User: A phenylalanine on one helix of the Bacillaceae UPF0178 protein AWM68_16165 sits amid several side chains of a starting nanobody. What holds the two together?
Target: MEKLIGNVFVDADACPVVIKEEINKFSKKFNFEPIFVTSYAHASSTDQPGRWILVDASPEEVDLYIHNHSKQNDLVVTQDHALASLLLSKGVYVITPRGKQFQENEMERVLHERYMSAKARRSGKHSKGPAKFKKEDTERFCTVFCEILSNVEGK
Starting nanobody: QVQLVESGGGLVQPGGSLRLSCAASGFTVSNSIMGWYRQAPGKQRELVARFVQDIPTYYADSVKGRFTISGDNAKNTVYLQMNSLKPEDTAVYYCNAHRVRITGSEDGGDYWGQGTQVTVSS

Predicted starting complex, target first:
Amino acid sequence: MEKLIGNVFVDADACPVVIKEEINKFSKKFNFEPIFVTSYAHASSTDQPGRWILVDASPEEVDLYIHNHSKQNDLVVTQDHALASLLLSKGVYVITPRGKQFQENEMERVLHERYMSAKARRSGKHSKGPAKFKKEDTERFCTVFCEILSNVEGK
Amino acid sequence: QVQLVESGGGLVQPGGSLRLSCAASGFTVSNSIMGWYRQAPGKQRELVARFVQDIPTYYADSVKGRFTISGDNAKNTVYLQMNSLKPEDTAVYYCNAHRVRITGSEDGGDYWGQGTQVTVSS
Repeated sequence: MEKLIGNVFVDADACPVVIKEEINKFSKKFNFEPIFVTSYAHASSTDQPGRWILVDASPEEVDLYIHNHSKQNDLVVTQDHALASLLLSKGVYVITPRGKQFQENEMERVLHERYMSAKARRSGKHSKGPAKFKKEDTERFCTVFCEILSNVEGK
Repeated sequence: QVQLVESGGGLVQPGGSLRLSCAASGFTVSNSIMGWYRQAPGKQRELVARFVQDIPTYYADSVKGRFTISGDNAKNTVYLQMNSLKPEDTAVYYCNAHRVRITGSEDGGDYWGQGTQVTVSS
């Protein structure tokens, strides 16, 4: 049975510009509109095409928006492991900007830990650090993104 | 009606070269995820290379540096240039097209050609 990929949500606060650009190239090729979610404090990054959702200036508000609005067969781009665990349990595909696809069997241990609230507190840490993004990371992202779009399971 | 027609397979000596072609009809290759797969007898079909217009190209580790995938939009055709061929490259090579169905307005699906045999032997 062939699956339809639903909406594409992007945690834009932690997403390099080059990856947002690649997502927009995919969106033109495959006729979808990515939904970039960012905090109000980072609104200057909204100069890319696509639909932009601005939320309150708290790192947790981006995660909450994506969790509350995503559903089975949606695709989410994020590097937040706690968010990924919740999304995978809903049947959402999850990939990082560096091209790692999260797997549900991997995340089972994370869901049992009490640190989910602590990981939410640390999500802002990634938004502050400089990303030293390599060409290989972009290539890996595009490869895995294509695998998901073609309904080829990553593992 | 979607159709993929592979050509360019054959018998070649180790170290030789072949160029496979995949001519598409019923859709536009520039709007699809195009790929070459191969299947040796008794083995699973494996992805060799993937082409999406203006997106970085994927190659399996076993073929990096020897194989090149490319597209020609005017001919609606995808090519696989295979250089420095080895006996382990012997397989039936299949062209694949995946038409993405994210929001449902176009027919999506996974389409395969009939395959072309590549045999690398002395």

Expert: Every structure and binding effect here is computed, not measured. Numbering runs sequentially along each chain, not by an antibody scheme. That phenylalanine is the target's Phe30, met by the nanobody's Ile33 in CDR1, Val52 in CDR2 and Val100 in CDR3. CDR2 also spans the target's helical Lys25, Phe26, Cys142 and Cys146, while CDR3 reaches its N-terminal stretch. Each mutant carries replacements in the nanobody and is compared with the incumbent, the best design so far.

User: What does H98R+V100F+I102T+G108A do?

Expert: It is predicted to be strongly deleterious, with no reliable binding arrangement. In CDR3, His98 originally hydrogen-bonds to the target's Leu149 backbone, Val100 lies against its Phe30 and Leu149, and Ile102 against its Ile5 and Phe32. Phenylalanine may crowd this hydrophobic patch while threonine covers it poorly, but neither effect is isolated.

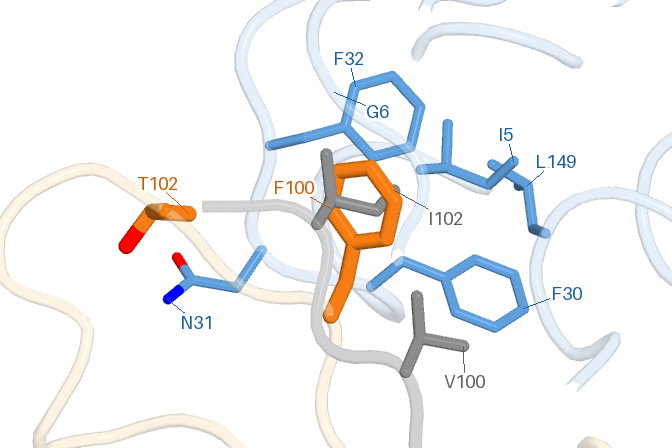
V100F and I102T near the target's Ile5, Phe30, Phe32 and Leu149, with old side chains gray, new ones orange and target residues blue. In every panel, a dashed line is a polar contact in that particular model; the description keeps to bonds found in a majority of the models.

User: And V100L+R101V?

Expert: This mutant is predicted to bind far more weakly, and its placement is uncertain. Valine gives up Arg101's salt bridge to the target's Glu2, and leucine may be too long for the space beside the target's Phe30.

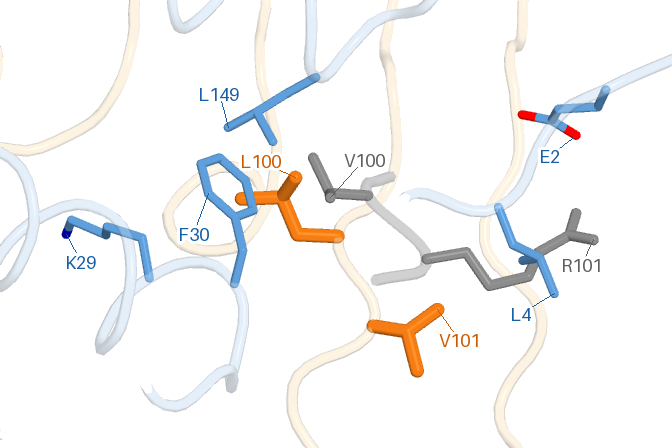
V100L+R101V laid onto the earlier pose, by the target's Glu2, Leu4, Phe30 and Leu149.

User: How does I33V+Q53P fare?

Expert: The pair is predicted to be highly deleterious; no dependable complex emerges. Ile33 contacts the target's Phe30, and Gln53 its Lys29. Valine merely trims a carbon, whereas proline restricts the backbone and could distort CDR2.

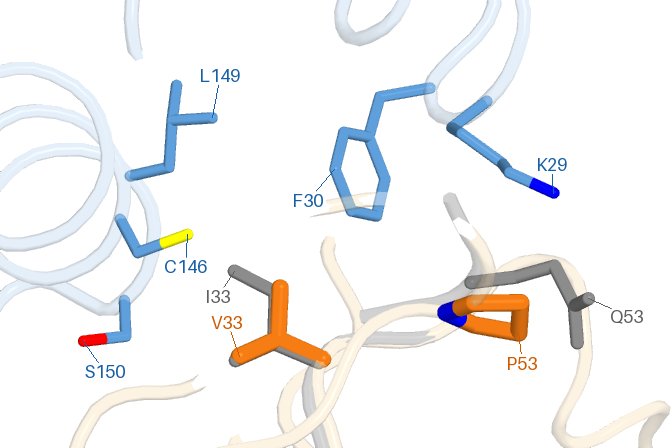
I33V+Q53P superimposed on the earlier pose, near the target's Lys29 and Phe30.

User: What about S32V+H98D+V100F+G109R?

Expert: Much weaker binding is predicted, again without a trustworthy pose. Besides enlarging position 100, this replaces Gly109, whose backbone hydrogen-bonds to the target's Glu2, and puts an acid where His98 meets the target's Leu149 and Ser150. Any of these could contribute.

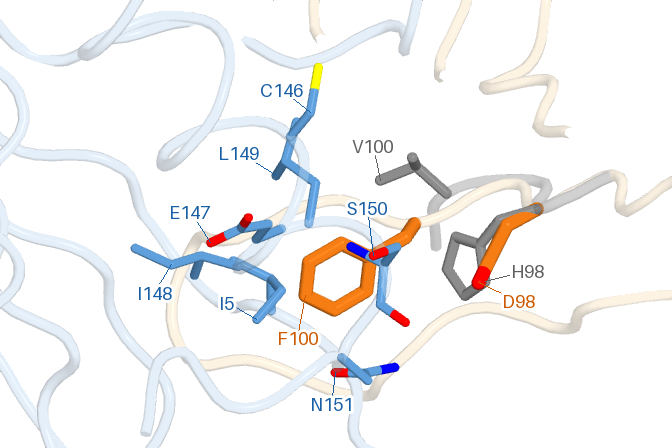
V100F and H98D laid onto the earlier pose, beside the target's Leu149 and Ser150.

User: What happens with I33V+P56L+H98I+G108P?

Expert: It is predicted to bind far more tightly and becomes the incumbent. Pro56 in CDR2 touches the target's Glu139 and Cys142; Leu56 instead covers Cys142, Thr143 and Cys146. Val33 keeps the target's Phe30 and adds Cys146, Ile98 stays against its Ser150 without the histidine's hydrogen bond, and Pro108 meets its Leu4. Broader nonpolar contact plausibly outweighs the loss of a salt bridge between the nanobody's Asp54 and the target's Lys29, though the replacements share the credit.

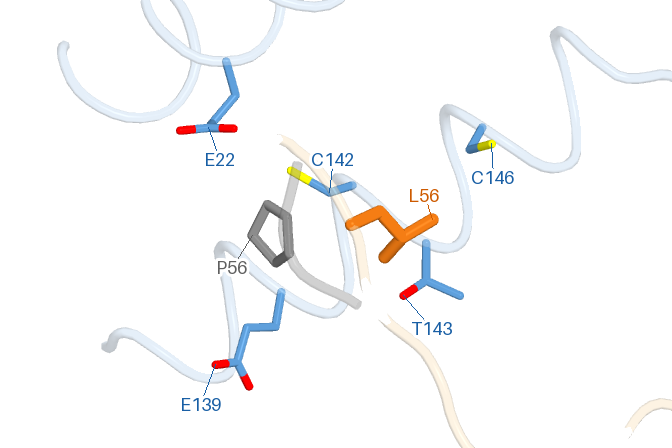
P56L beside the target's Glu139, Cys142, Thr143 and Cys146.

User: From there, what does D54G+I55S do?

Expert: It is predicted to be severely deleterious, leaving the docking unresolved. Asp54 only grazes the target's Lys25, but Ile55 rests on its Phe26 and alongside Lys25 and Lys29. Lysine has a nonpolar stem that suits isoleucine, and small, polar serine probably leaves that surface uncovered.

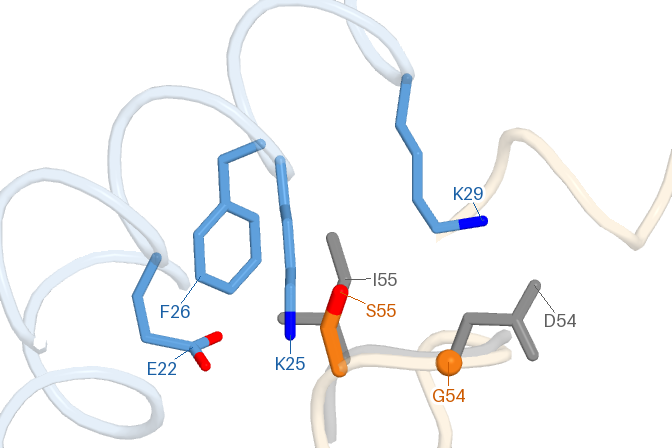
D54G+I55S near the target's Lys25, Phe26 and Lys29.

User: And G104A+D110T?

Expert: The mutant is predicted to bind more weakly. Neither CDR3 position holds a lasting contact with the target before or after, so the contacts offer no explanation.

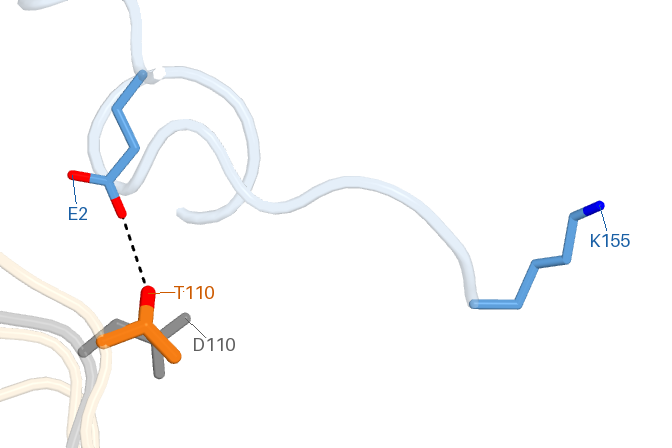
D110T with the target's Glu2 and Lys155.

User: How about L56I+G104R?

Expert: This is predicted to be strongly deleterious. The pose shifts: Ile56 keeps the target's Cys142 and Cys146 but trades Thr143 for Phe26, and the framework's Leu47 leaves the target's Lys155. Isoleucine branches nearer the backbone than leucine and may fit differently. Arg104 finds no stable partner but could alter the loop.

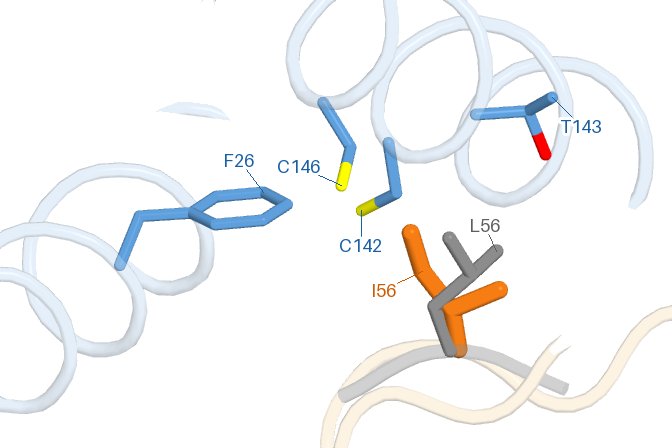
L56I among the target's Phe26, Cys142, Thr143 and Cys146.

User: What of N31Q+L56R+T103N+G109R?

Expert: Weaker binding is predicted, in a different pose. Arg56 gains a salt bridge to the target's Glu139 and a hydrogen bond to its Thr143. However, Asn103 loses the hydrogen bonds Thr103 makes to the target's Ile5 backbone. Attractive new polar contacts need not improve the whole interface.

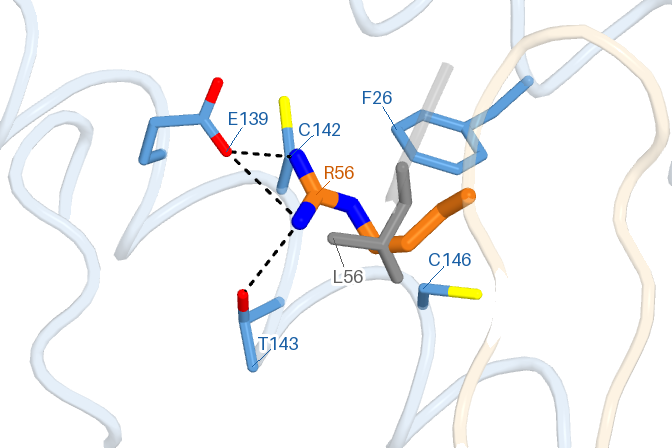
L56R near the target's Glu139, Cys142, Thr143 and Cys146.

User: And V100W+G109R?

Expert: It is predicted to bind much more weakly, with no convincing placement. Gly109 has no persistent contact in the incumbent, whereas Val100 nestles against the target's Phe30, Leu149 and Ser150. Phenylalanine, leucine and now tryptophan there all accompany large losses, suggesting limited room, although each comes with other replacements.

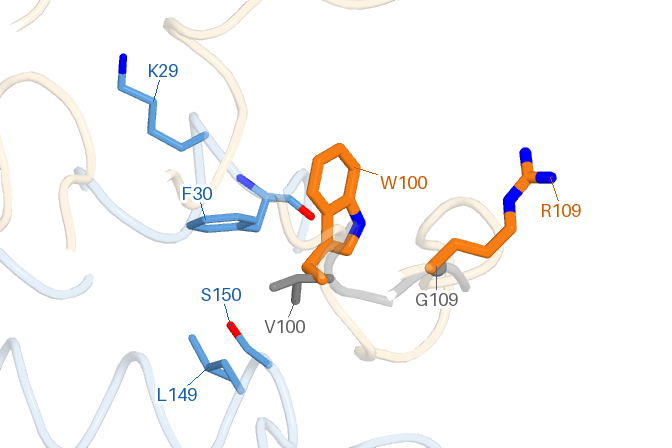
V100W+G109R, with the target's Phe30, Leu149 and Ser150.

User: What does T103R+S105G do?

Expert: It is predicted to be beneficial and takes over as incumbent. Arg103 drops threonine's side-chain hydrogen bond but keeps the backbone pairing with the target's Ile5 and adds contact with its Gly6, despite nearing its like-charged Lys71. Position 105 moves from brushing the target's Leu4 to brushing Phe30 and Asn31. The nanobody's Arg101 gains hydrogen bonds to the target's Tyr93 and Ile148 backbone, so glycine's flexibility may help CDR3 resettle.

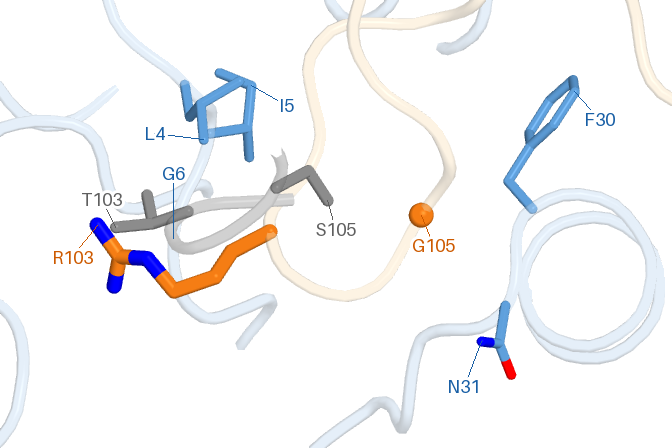
T103R+S105G near the target's Leu4, Ile5, Gly6, Phe30 and Asn31.

User: How does N31Q+V100P compare?

Expert: It is predicted to be neutral, so the incumbent stays. Compact proline retains valine's contacts with the target's Phe30 and Leu149, and Gln31, like asparagine, only skims its Lys29 and Phe30. Arg101 loses its new hydrogen bonds, which suggests they are dispensable.

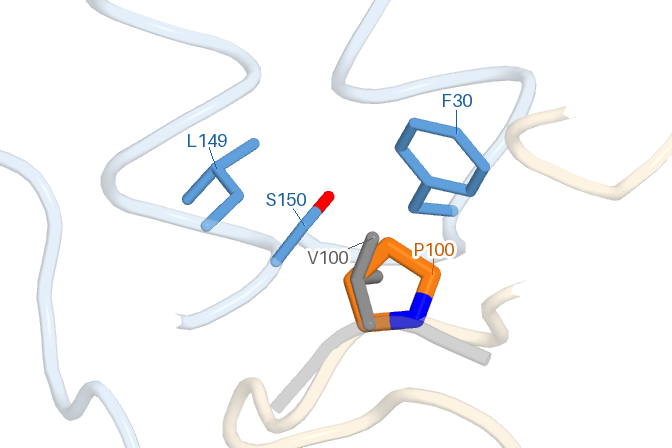
V100P beside the target's Phe30, Leu149 and Ser150.

User: And N31Q+Q53E?

Expert: Predicted binding is essentially unchanged. Glu53 keeps glutamine's backbone hydrogen bond to the target's Lys29 and adds a salt bridge to it, while position 31 stays peripheral. The cost of taking charges out of water may cancel the attraction.

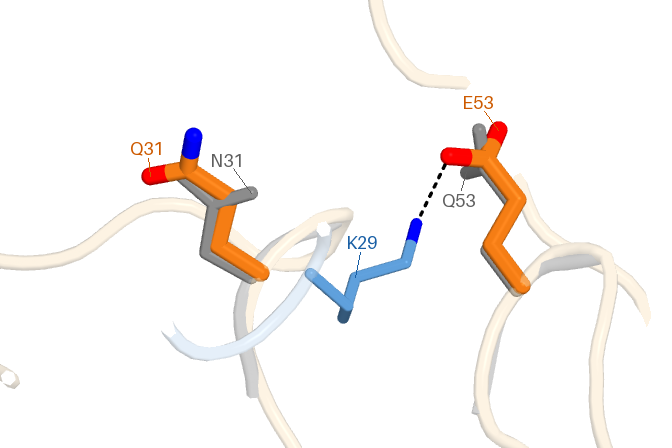
N31Q+Q53E near the target's Lys29.

User: What about Q53P+L56P+R103I+G104Y?

Expert: The combination is predicted to be highly deleterious, and no credible pose remains. It removes Leu56's cover of the target's Cys142, Thr143 and Cys146, and alters Gln53, Arg103 and Gly104, whose backbones hydrogen-bond to the target's Lys29, Ile5 and Asn31, respectively. Reshaped loops are a plausible cause.

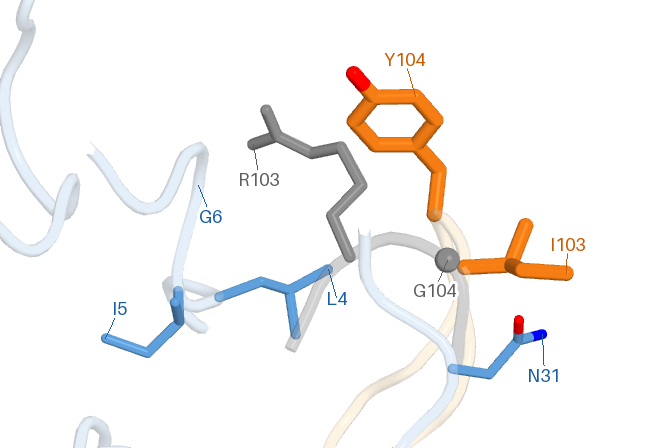
R103I and G104Y by the target's Ile5, Gly6 and Asn31.

User: What follows from I102Q+G104A?

Expert: It is predicted to bind more weakly. Ile102 sits among the target's hydrophobic Ile5, Phe32 and Leu149; polar glutamine leaves them for Phe30 and Asn31. Ala104 loses glycine's hydrogen bond to the target's Asn31, and Arg101 its backbone pairing with Ile5. Either replacement could be loosening CDR3.

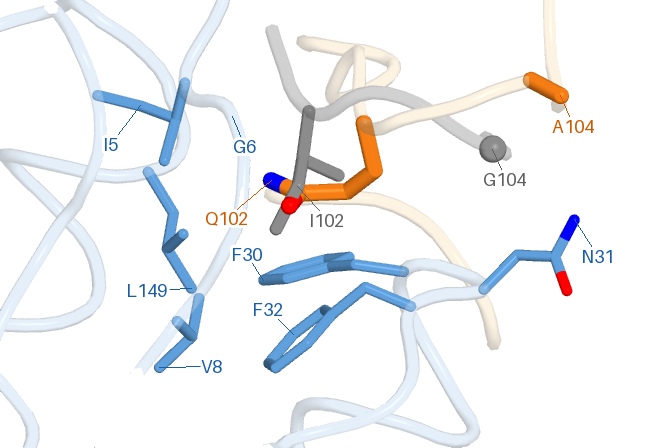
I102Q+G104A near the target's Ile5, Phe30, Asn31, Phe32 and Leu149.

User: And Q53E+E106G?

Expert: This pair is predicted to be neutral and is not carried forward. Glu53 again forms a salt bridge with the target's Lys29 without evident benefit, and position 106 stays clear of the target either way.

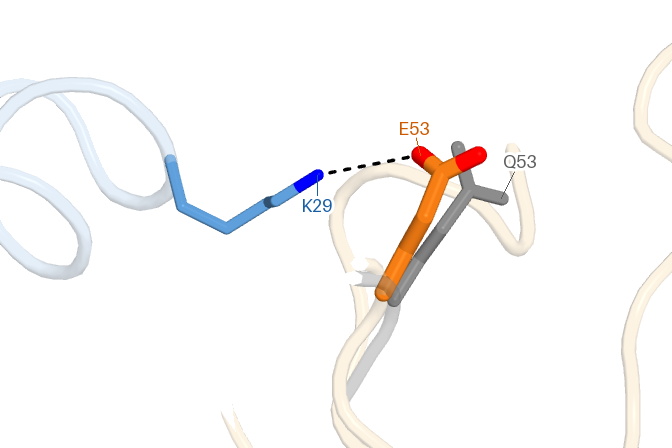
Q53E beside the target's Lys29.

User: How does G105H+G109L do?

Expert: It is predicted to bind far more weakly. His105 and Leu109 make only glancing contact with the target's Phe30 and Glu2, respectively. Arg101 loses its hydrogen bonds to the target's Tyr93 and Ile148, but so does a neutral mutant. The contacts explain little; replacing the glycines may restrict the loop's shape.

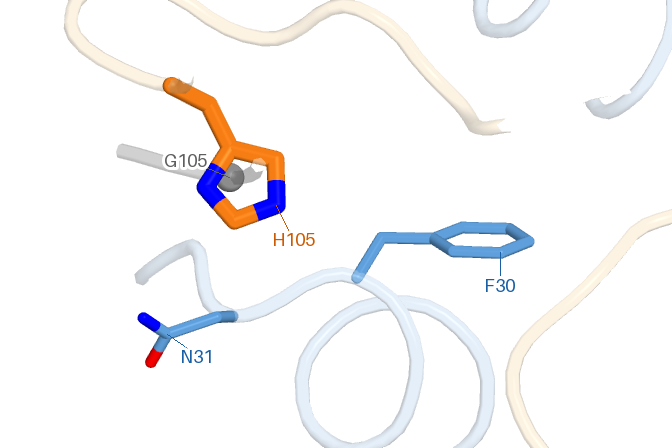
G105H near the target's Phe30 and Asn31.

User: What about S32Y+V100P?

Expert: It is predicted to be beneficial, making it the new incumbent. Pro100 contacts the target's Phe30 and Leu149, plus Ser150, while Tyr32, like serine, only brushes Phe30. The nanobody's Val52 and Tyr58 gain contact with the target's Phe30 and Thr143, and Arg99 hydrogen-bonds to its Lys29 backbone, though Arg101 again loses the Tyr93 and Ile148 bonds. Since V100P is predicted to be neutral alongside N31Q, tyrosine may help indirectly, but it is never tested alone.

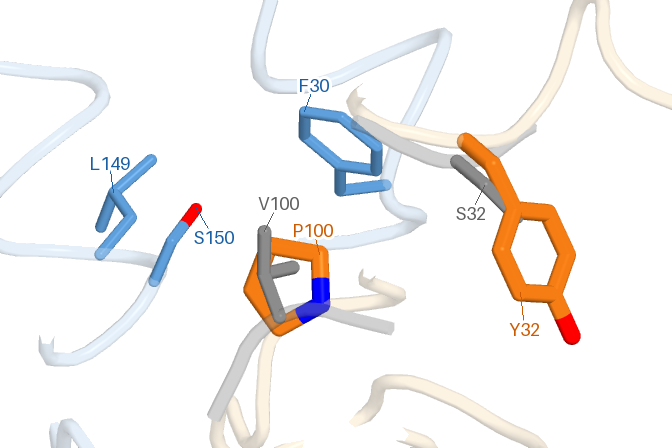
S32Y+V100P, with the target's Phe30, Leu149 and Ser150.

User: Which design is best overall?

Expert: That one, carrying S32Y+I33V+P56L+H98I+V100P+T103R+S105G+G108P. It is predicted to bind far more tightly than the start, with a confidently modelled interface.
Final nanobody: QVQLVESGGGLVQPGGSLRLSCAASGFTVSNYVMGWYRQAPGKQRELVARFVQDILTYYADSVKGRFTISGDNAKNTVYLQMNSLKPEDTAVYYCNAIRPRIRGGEDPGDYWGQGTQVTVSS

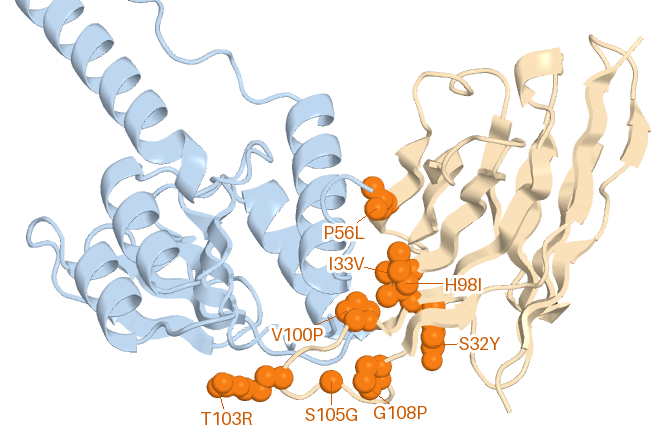
The final complex, with the target pale blue, the nanobody pale orange and side chains that differ from the start as orange spheres.

User: So what does this target want from a binder?

Expert: The predictions favor close-fitting nonpolar side chains. Around the target's Phe30, that means valine at nanobody positions 33 and 52 and compact proline or valine at 100. Along the helices, they favor Ile55 against the target's Lys25, Phe26 and Lys29, Leu56 over its Cys142, Thr143 and Cys146, and Ile98 by its Ser150. In CDR3, Ile102 fills the patch formed by the target's Ile5, Phe32 and Leu149, flanked by Arg101 and Arg103, whose backbones pair with Ile5. The nanobody's Arg50 retains its salt bridge to the target's Glu147, but adding one to Lys29 brings no predicted gain.

With the caution that these replacements are all tested in combination, the predictions argue against bulk at nanobody position 100, polar residues at 55 or 102, proline at 53, exchanging Leu56, and adding side chains to the glycines at 104, 105 and 109.